A tyrosine on one strand of the target, a PilZ domain-containing protein from a Gammaproteobacteria bacterium, sat between an acidic loop and a hydrophobic patch. The binder was an antibody Fv, numbered here sequentially along each chain. Every structure and binding effect described was computed, and none was measured.

Target sequence: MEHRYHQRKSAHGEVELWRGDDLLGRFETRDVSLEGAFVKAEAKELETYDVVTVVVHDRRGGPLHRTLAMVVHQSQEGTGLLYEAEAPDLYRCLTRDLEAA

Starting binder: VH: DVQLQESGPSLVKPSQTLSLTCSVTGDSVTNNKWSWIRKFPGNRLEYMGYVRRSGSASYNPSLKSRISITRDTSKNQYYLDLNSVTTEDTATYYCANDRRDYWGQGTLVTVSA VL: DIVLTQSPATLSVTPGNSVSLSCRASQSIFMALHWYQQKSHESPRLLIKAATILESGIPSRFSGSGSGTDFTLSINSVETEDFGMYFCQQSATNNRTFGGGTKLEIK

Predicted complex (target, then binder):
Amino acid sequence: MEHRYHQRKSAHGEVELWRGDDLLGRFETRDVSLEGAFVKAEAKELETYDVVTVVVHDRRGGPLHRTLAMVVHQSQEGTGLLYEAEAPDLYRCLTRDLEAA
Amino acid sequence: DVQLQESGPSLVKPSQTLSLTCSVTGDSVTNNKWSWIRKFPGNRLEYMGYVRRSGSASYNPSLKSRISITRDTSKNQYYLDLNSVTTEDTATYYCANDRRDYWGQGTLVTVSA
Amino acid sequence: DIVLTQSPATLSVTPGNSVSLSCRASQSIFMALHWYQQKSHESPRLLIKAATILESGIPSRFSGSGSGTDFTLSINSVETEDFGMYFCQQSATNNRTFGGGTKLEIK
Repeated sequence: MEHRYHQRKSAHGEVELWRGDDLLGRFETRDVSLEGAFVKAEAKELETYDVVTVVVHDRRGGPLHRTLAMVVHQSQEGTGLLYEAEAPDLYRCLTRDLEAA
Repeated sequence: DVQLQESGPSLVKPSQTLSLTCSVTGDSVTNNKWSWIRKFPGNRLEYMGYVRRSGSASYNPSLKSRISITRDTSKNQYYLDLNSVTTEDTATYYCANDRRDYWGQGTLVTVSA
Repeated sequence: DIVLTQSPATLSVTPGNSVSLSCRASQSIFMALHWYQQKSHESPRLLIKAATILESGIPSRFSGSGSGTDFTLSINSVETEDFGMYFCQQSATNNRTFGGGTKLEIK
């Protein structure tokens, strides 16, 4: 499944990627959609079809937002993630600061 | 084409270490995630663990105190070491790339006094 | 650990008929579920990856469906070469567990 399946917006937010209770790292997004995100780093500890939990912190004091996601693409340019379901709260948090800038 | 070949002893005594080698041809051992899987009598498969492209490994928790999976990039091989074996470790051992249809032929290892 | 429960344990079928094999995960694994076939004296063979994606070279009579916890492998019009063991495997966790298997046998 291509990460360009739905409209993607250039957005440079921060996500955490988790496997169970293990934080794999904090990554900057390149672009986001309601169903996914592309993060700028090649996550060498992940393989295509690995599942992670994507966590976004609401910088305005709101709750954590999270979704399961599957790795669908990896290259030197980054890692493509497909969410289990549409994640409007993640999308809103990741794109909110662009509007403020 | 990627090919995998297991090698090692077919008989190991209880309490010893089972050591197996997987030789990889057609690809670099650093370019994929490489795993060890075993099939017990009775057709049950058990995932044992894998080594990542980064060189770090992850293991089945039930084996965590006894298992090591490592690799040698100069020989293009990766390895299974399973310590303190018992007869319950009798199985056919496979090396494999989990997400591609590349499996070795398997090697039967019997643990017997 | 994520437990995968396959059912039925044995499925008897006359060639030409269609079958469905079930794999149920103890918690959501989204689409991180893969199906393998293993015939006697052979290594396992990947059939379906990521729940629904047919592996290259696998006949189109095989298909996969499901997401979350409930997954199905379907074989439309079973052929004699299809008899053997079928396993599901999850890749949502580092311990990529297998299901207990379903034996597909001739009726």

That tyrosine, target Y49, lay against light K49, A50 and I53. The heavy chain faced the target's acidic E45, E47 and D50, while the light chain also covered V51 and M70 and reached R19. The starting binder served as the first running best.

## Mutant 1: heavy K33S

Heavy K33, in CDR-H1, lay against target E47 and formed a salt bridge with D50. Changing it to serine produced tighter predicted binding, and this mutant became the running best.

S33 gave up the bridge but hydrogen-bonded to E47. Heavy R53 and S54 gained contact with target K44, and R53 bonded to the A43 backbone. Removing the long, charged side chain may have let CDR-H2 settle against the target loop.

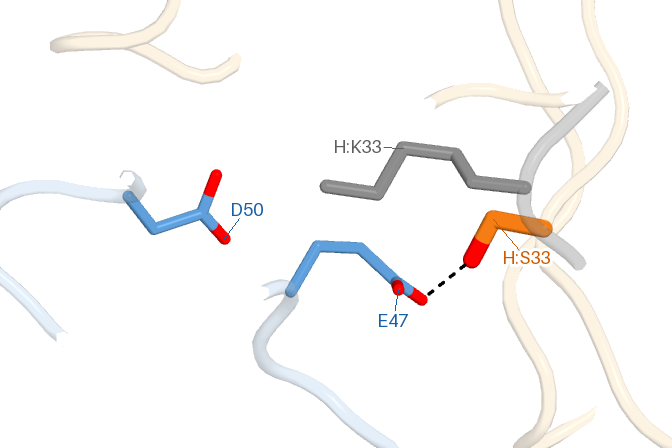
Heavy K33S beside target E47 and D50, with the old side chain gray, the new one orange and target residues blue. The close-ups each come from a single predicted structure, whose polar contacts are dashed; the discussion ignores those that don't recur across predictions.

## Mutant 2: heavy S33L

Heavy S33, with its hydrogen bond to target E47, was replaced by leucine. The prediction flagged a loss of affinity, so serine stayed.

Leucine still touched E47 but could not hydrogen-bond to it, and CDR-H2 lost contacts with target A43, K44 and E45. A branched hydrocarbon probably suited this charged loop poorly.

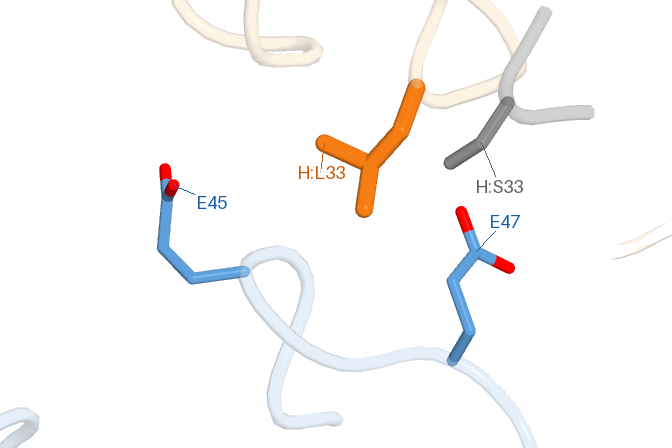
Heavy S33L with target E45 and E47.

## Mutant 3: heavy S54R and light A50P

Heavy S54, in CDR-H2, hydrogen-bonded to the target's K44 backbone and to E45, while light A50, in CDR-L2, rested on Y49. Together the substitutions reduced predicted affinity and were dropped.

The binder shifted. P50 still met Y49, but R54 only grazed target L23, and heavy S33 lost E47. Arginine may have been too long for the serine's niche, though the proline could also have been responsible.

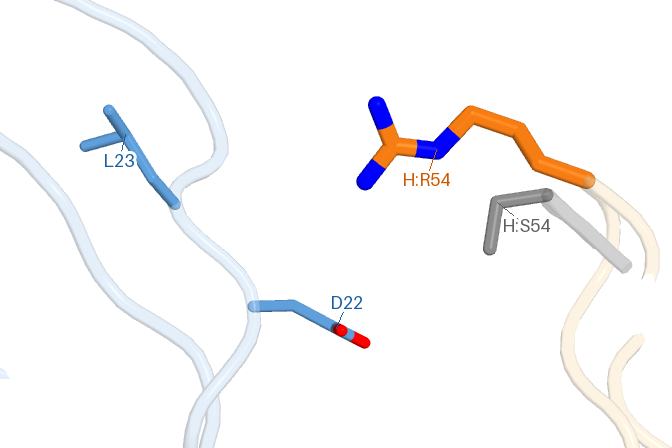
Heavy S54R near target D22 and L23, with the old binder overlaid on the new pose.

## Mutant 4: light F30Q and R96L

Light F30, in CDR-L1, lay across target M70, L82, Y83 and E84. Light R96, in CDR-L3, formed a salt bridge with D50, close to the like-charged target R19. The pair greatly hindered predicted binding and was discarded.

In a shifted pose, Q30 merely brushed target V51 and L68, and L96 found no lasting partner. Ring packing and a salt bridge disappeared together, so their costs could not be separated.

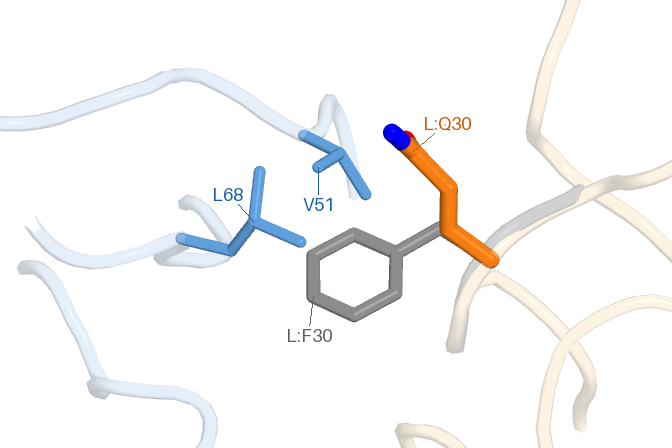
Light F30Q near target V51 and L68, with the old binder overlaid on the new pose.

## Mutant 5: light F30D

Here light F30 alone was changed, exchanging the ring that covered target M70 and L82 to E84 for aspartate. The mutant was predicted to be a much weaker binder than the running best and was set aside.

D30 touched only target L68, the pose moved, and heavy R52 lost its salt bridge to E45. A short carboxylate presumably could not cover the hydrophobic patch and may have been repelled by target E84.

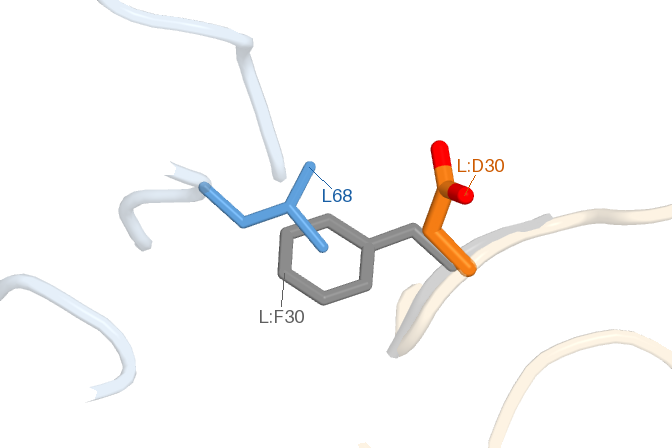
Light F30D beside target L68, with the old binder overlaid on the new pose.

## Mutant 6: heavy N31S and S33L

Heavy N31, in CDR-H1, had no steady partner, whereas S33 bonded to target E47. With both substitutions, predicted affinity decreased, and neither was kept.

S31 stayed clear of the target, and L33 only skimmed K44 and E45. CDR-H2 lost the same contacts as with S33L alone, suggesting that leucine was again the cause.

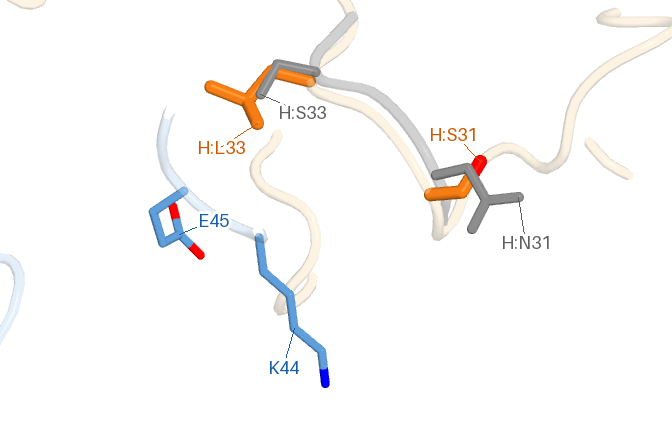
Heavy S33L and N31S with target K44 and E45, the old binder overlaid on the new pose.

## Mutant 7: light A32L

Light A32, in CDR-L1, made glancing contact with target Y49, V51 and M70. Leucine there produced far looser predicted binding, leaving the running best in place.

No reliable pose emerged, so there were no new contacts to read. The alanine probably occupied a gap too tight for leucine.

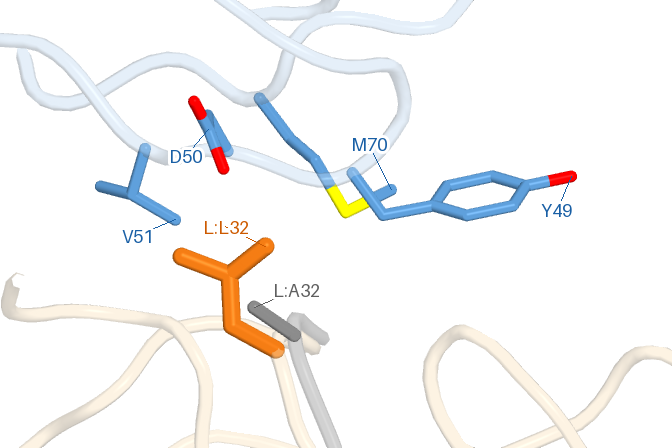
Light A32L among target Y49, D50, V51 and M70, with the mutant overlaid on the earlier pose.

## Mutant 8: light F30W

Light F30, resting on target M70, L82, Y83 and E84, was enlarged to tryptophan. This was flagged as a predicted affinity loss and was not adopted.

W30 covered much of the patch, gaining A69 but missing L82. Light S28, M31 and A92 lost their contacts with target E84, M70 and V51, respectively. The larger ring may have held its neighbors off the surface.

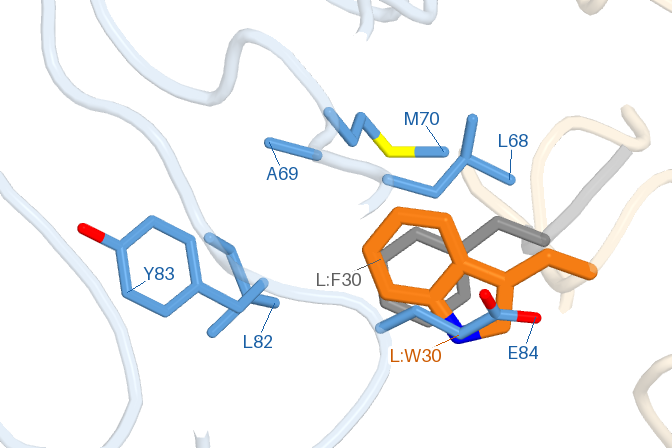
Light F30W with target L68, A69, M70, L82, Y83 and E84.

## Mutant 9: heavy S33Q

Heavy S33, hydrogen-bonded to target E47, was changed to glutamine. The substitution was essentially neutral for predicted affinity, and serine was retained.

Q33 lay against E47 without the hydrogen bond, so neither that bond nor small size appeared essential. Considering lysine and leucine as well, the position seemed to prefer an uncharged polar side chain.

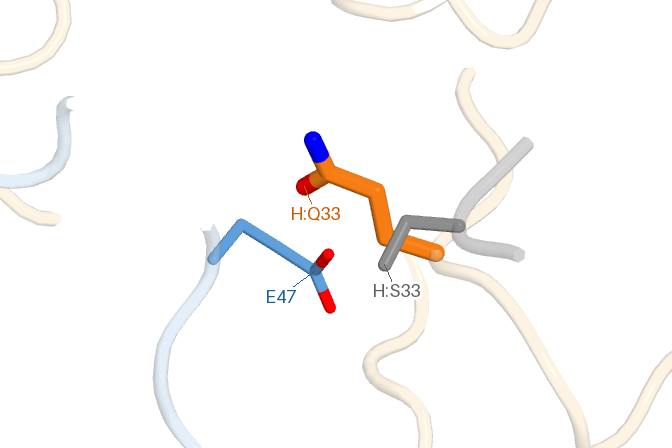
Heavy S33Q beside target E47.

## Mutant 10: light S28L

Light S28, in CDR-L1, hydrogen-bonded to target E84. For this binder, leucine there was predicted to be about binding-neutral, and it was not carried forward.

L28 made no lasting contact. The lost bond was probably worth little, as is common where water can take a partner's place.

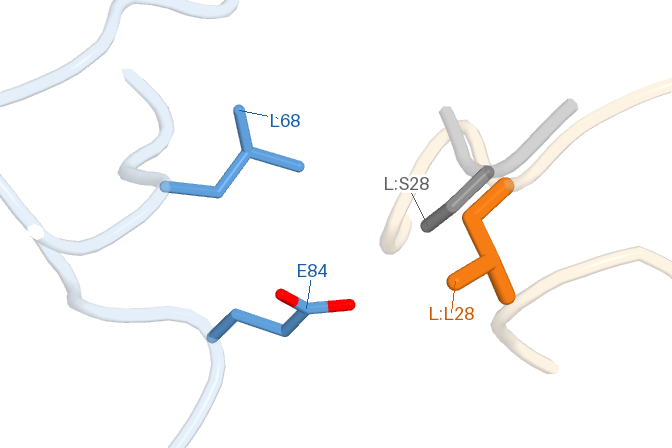
Light S28L with target L68 and E84.

## Mutant 11: heavy R52K and R53Y

In CDR-H2, heavy R52 formed a salt bridge with target E45. R53 formed another with E47, lay against K44, and hydrogen-bonded to Q74 and the backbones of A43 and L46. The double mutant was the weaker binder in the prediction, so both arginines stayed.

K52 still touched E45 and Y53 touched K44, but their salt bridges and hydrogen bonds were gone. Arginine's ability to bond in several directions likely suited this loop, although neither substitution was tested alone.

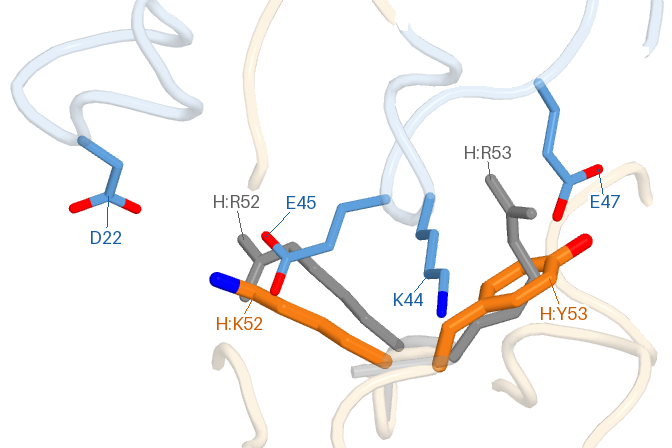
Heavy R53Y and R52K with target D22, K44, E45 and E47, the old binder overlaid on the new pose.

## Mutant 12: light F30Y and R96E

Light F30 covered the patch around target M70, and light R96 paired with D50 near R19. After these substitutions, predicted affinity fell, and the running best stood.

Y30 spread over more of the patch and hydrogen-bonded to the target's Y83 backbone. E96 formed a salt bridge with R19 but sat near the like-charged D50. That repulsion may have outweighed the gains, though the tyrosine's own effect remained unknown.

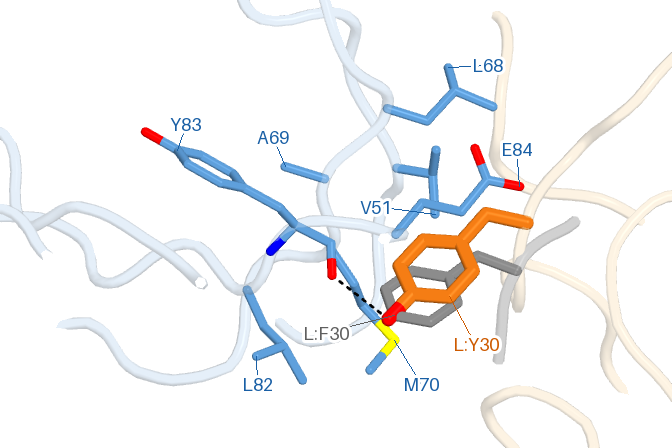
Light F30Y with target V51, L68, A69, M70, L82, Y83 and E84.

## Mutant 13: heavy R53W and light A92D

Heavy R53 bonded along the target's A43 to E47 loop and to Q74. Light A92, in CDR-L3, rested on V51 and bonded to R19 through its backbone. Compared with the running best, the pair produced much looser predicted binding and was rejected.

The model could not place this binder with confidence. Tryptophan could hardly reproduce the arginine's polar network, and aspartate would put a charge against valine, so either might have been responsible.

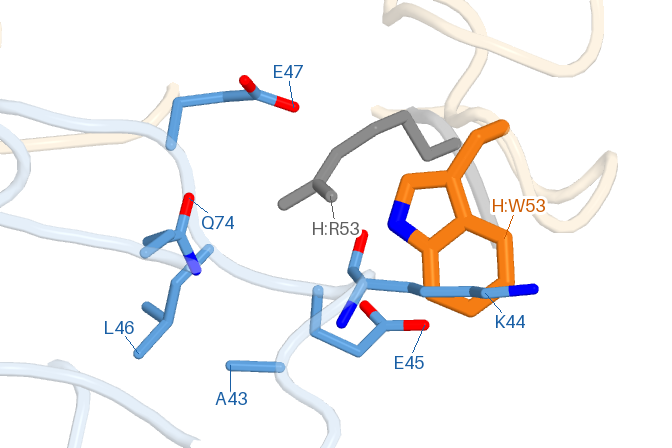
Heavy R53W with target A43 to E47 and Q74, the mutant overlaid on the earlier pose.

## Mutant 14: light T93Y

Light T93, in CDR-L3, hydrogen-bonded to target R19 through its backbone. The prediction flagged tyrosine as making little difference to affinity, and threonine stayed.

Y93 only brushed R19, and heavy S54 lost its packing against E45. The contacts did not explain why these losses cost so little.

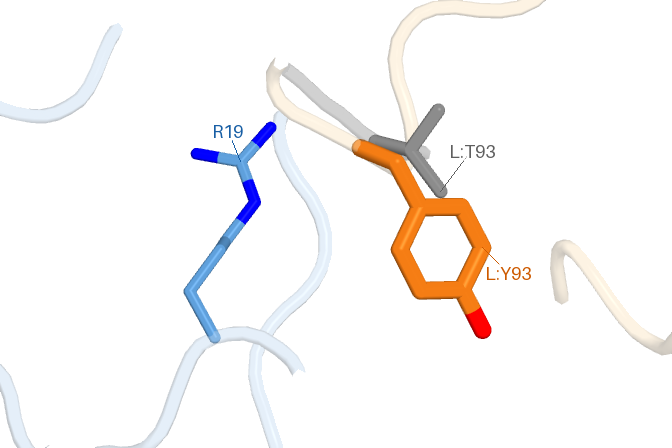
Light T93Y beside target R19.

## Mutant 15: heavy R99V and light M31L

Heavy R99, in CDR-H3, had no steady target contact, and light M31, in CDR-L1, lay against target M70. The substitutions enhanced predicted affinity, and this mutant became the running best.

V99 now packed against target Y49, while L31 kept the M70 contact. Heavy D98 no longer sat near the like-charged D50, and light S28 lost its bond to E84. Extra hydrophobic cover for Y49 and less repulsion were plausible reasons, but neither substitution could be credited alone.

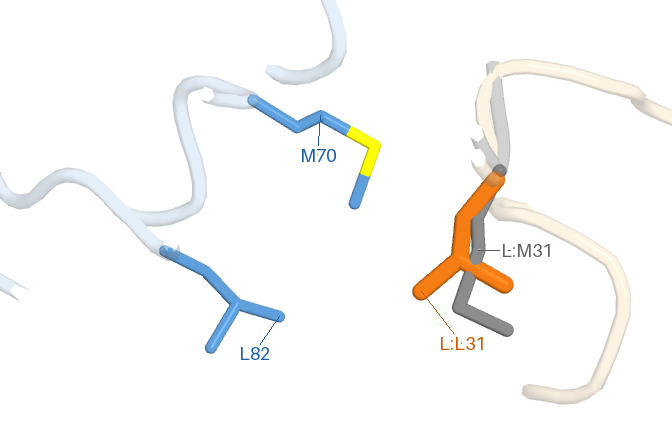
Light M31L with target M70 and L82.

## Mutant 16: light I29N and F30G

In CDR-L1, light I29 grazed target V51, and F30 covered A69, M70, L82, Y83 and E84. These substitutions severely hindered predicted binding and were not kept.

N29 still grazed V51, but G30 barely reached E84. Light L31 and A32 picked up L82 and M70, apparently without replacing the ring. Its loss was the likely cause, although asparagine may also have unsettled the loop.

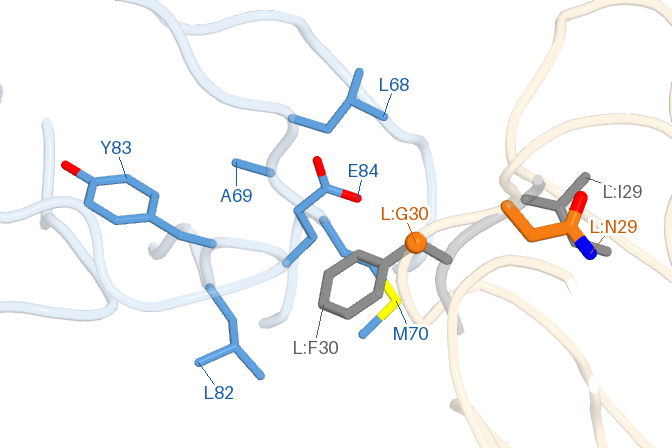
Light F30G and I29N with target L68, A69, M70, L82, Y83 and E84.

## Mutant 17: heavy A57T

Heavy A57, in CDR-H2, had no lasting contact with the target. The threonine mutant was predicted to be neither clearly stronger nor weaker, so alanine remained.

T57 also stayed out of contact, which probably explained the indifference.

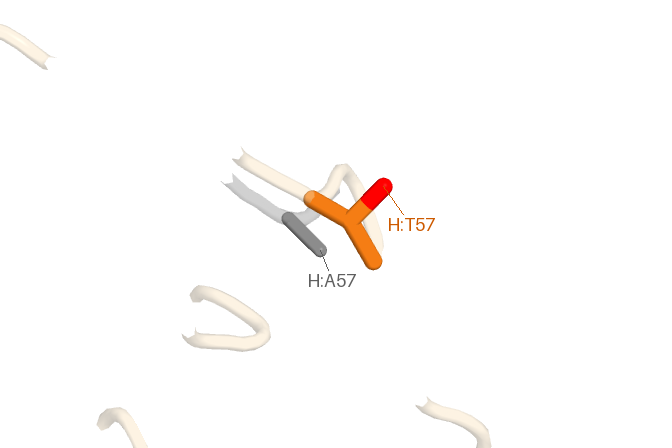
Heavy A57T, with no target residue close enough to draw.

## The final design

The overall best was mutant 15, carrying heavy K33S, heavy R99V and light M31L. It was predicted to bind far better than the start, with a confidently modelled interface.

Final binder: VH: DVQLQESGPSLVKPSQTLSLTCSVTGDSVTNNSWSWIRKFPGNRLEYMGYVRRSGSASYNPSLKSRISITRDTSKNQYYLDLNSVTTEDTATYYCANDVRDYWGQGTLVTVSA VL: DIVLTQSPATLSVTPGNSVSLSCRASQSIFLALHWYQQKSHESPRLLIKAATILESGIPSRFSGSGSGTDFTLSINSVETEDFGMYFCQQSATNNRTFGGGTKLEIK

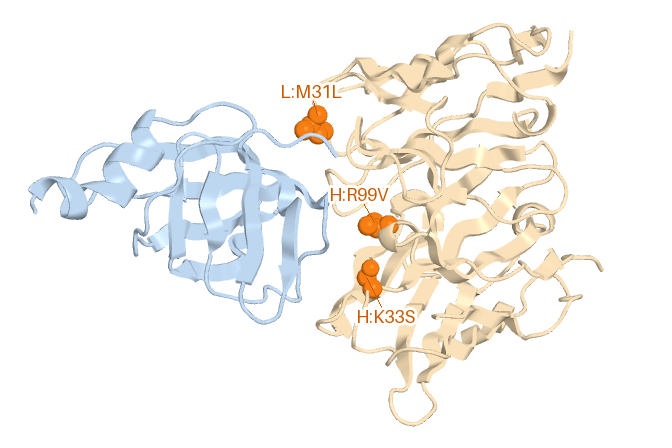
The final complex, with the target pale blue, the binder pale orange and side chains that differ from the start as orange spheres.

The predictions favored phenylalanine at light 30 on the target's M70, L82 and Y83 patch, with leucine beside it at light 31 and a small residue at light 32. Target Y49 was best served by the design that added heavy V99 to its contacts with light H34, K49 and A50.

Against the target's acidic loop, they favored an uncharged polar residue at heavy 33 and retaining heavy R52, R53 and S54, with light R96 paired to D50. Support for those retained residues came only from combined substitutions. Light 28, light 93 and heavy 57 tolerated the changes tried.

The choices to avoid, by these predictions, were lysine or leucine at heavy 33, bulk at light 32, and losing the ring at light 30 or enlarging it to tryptophan.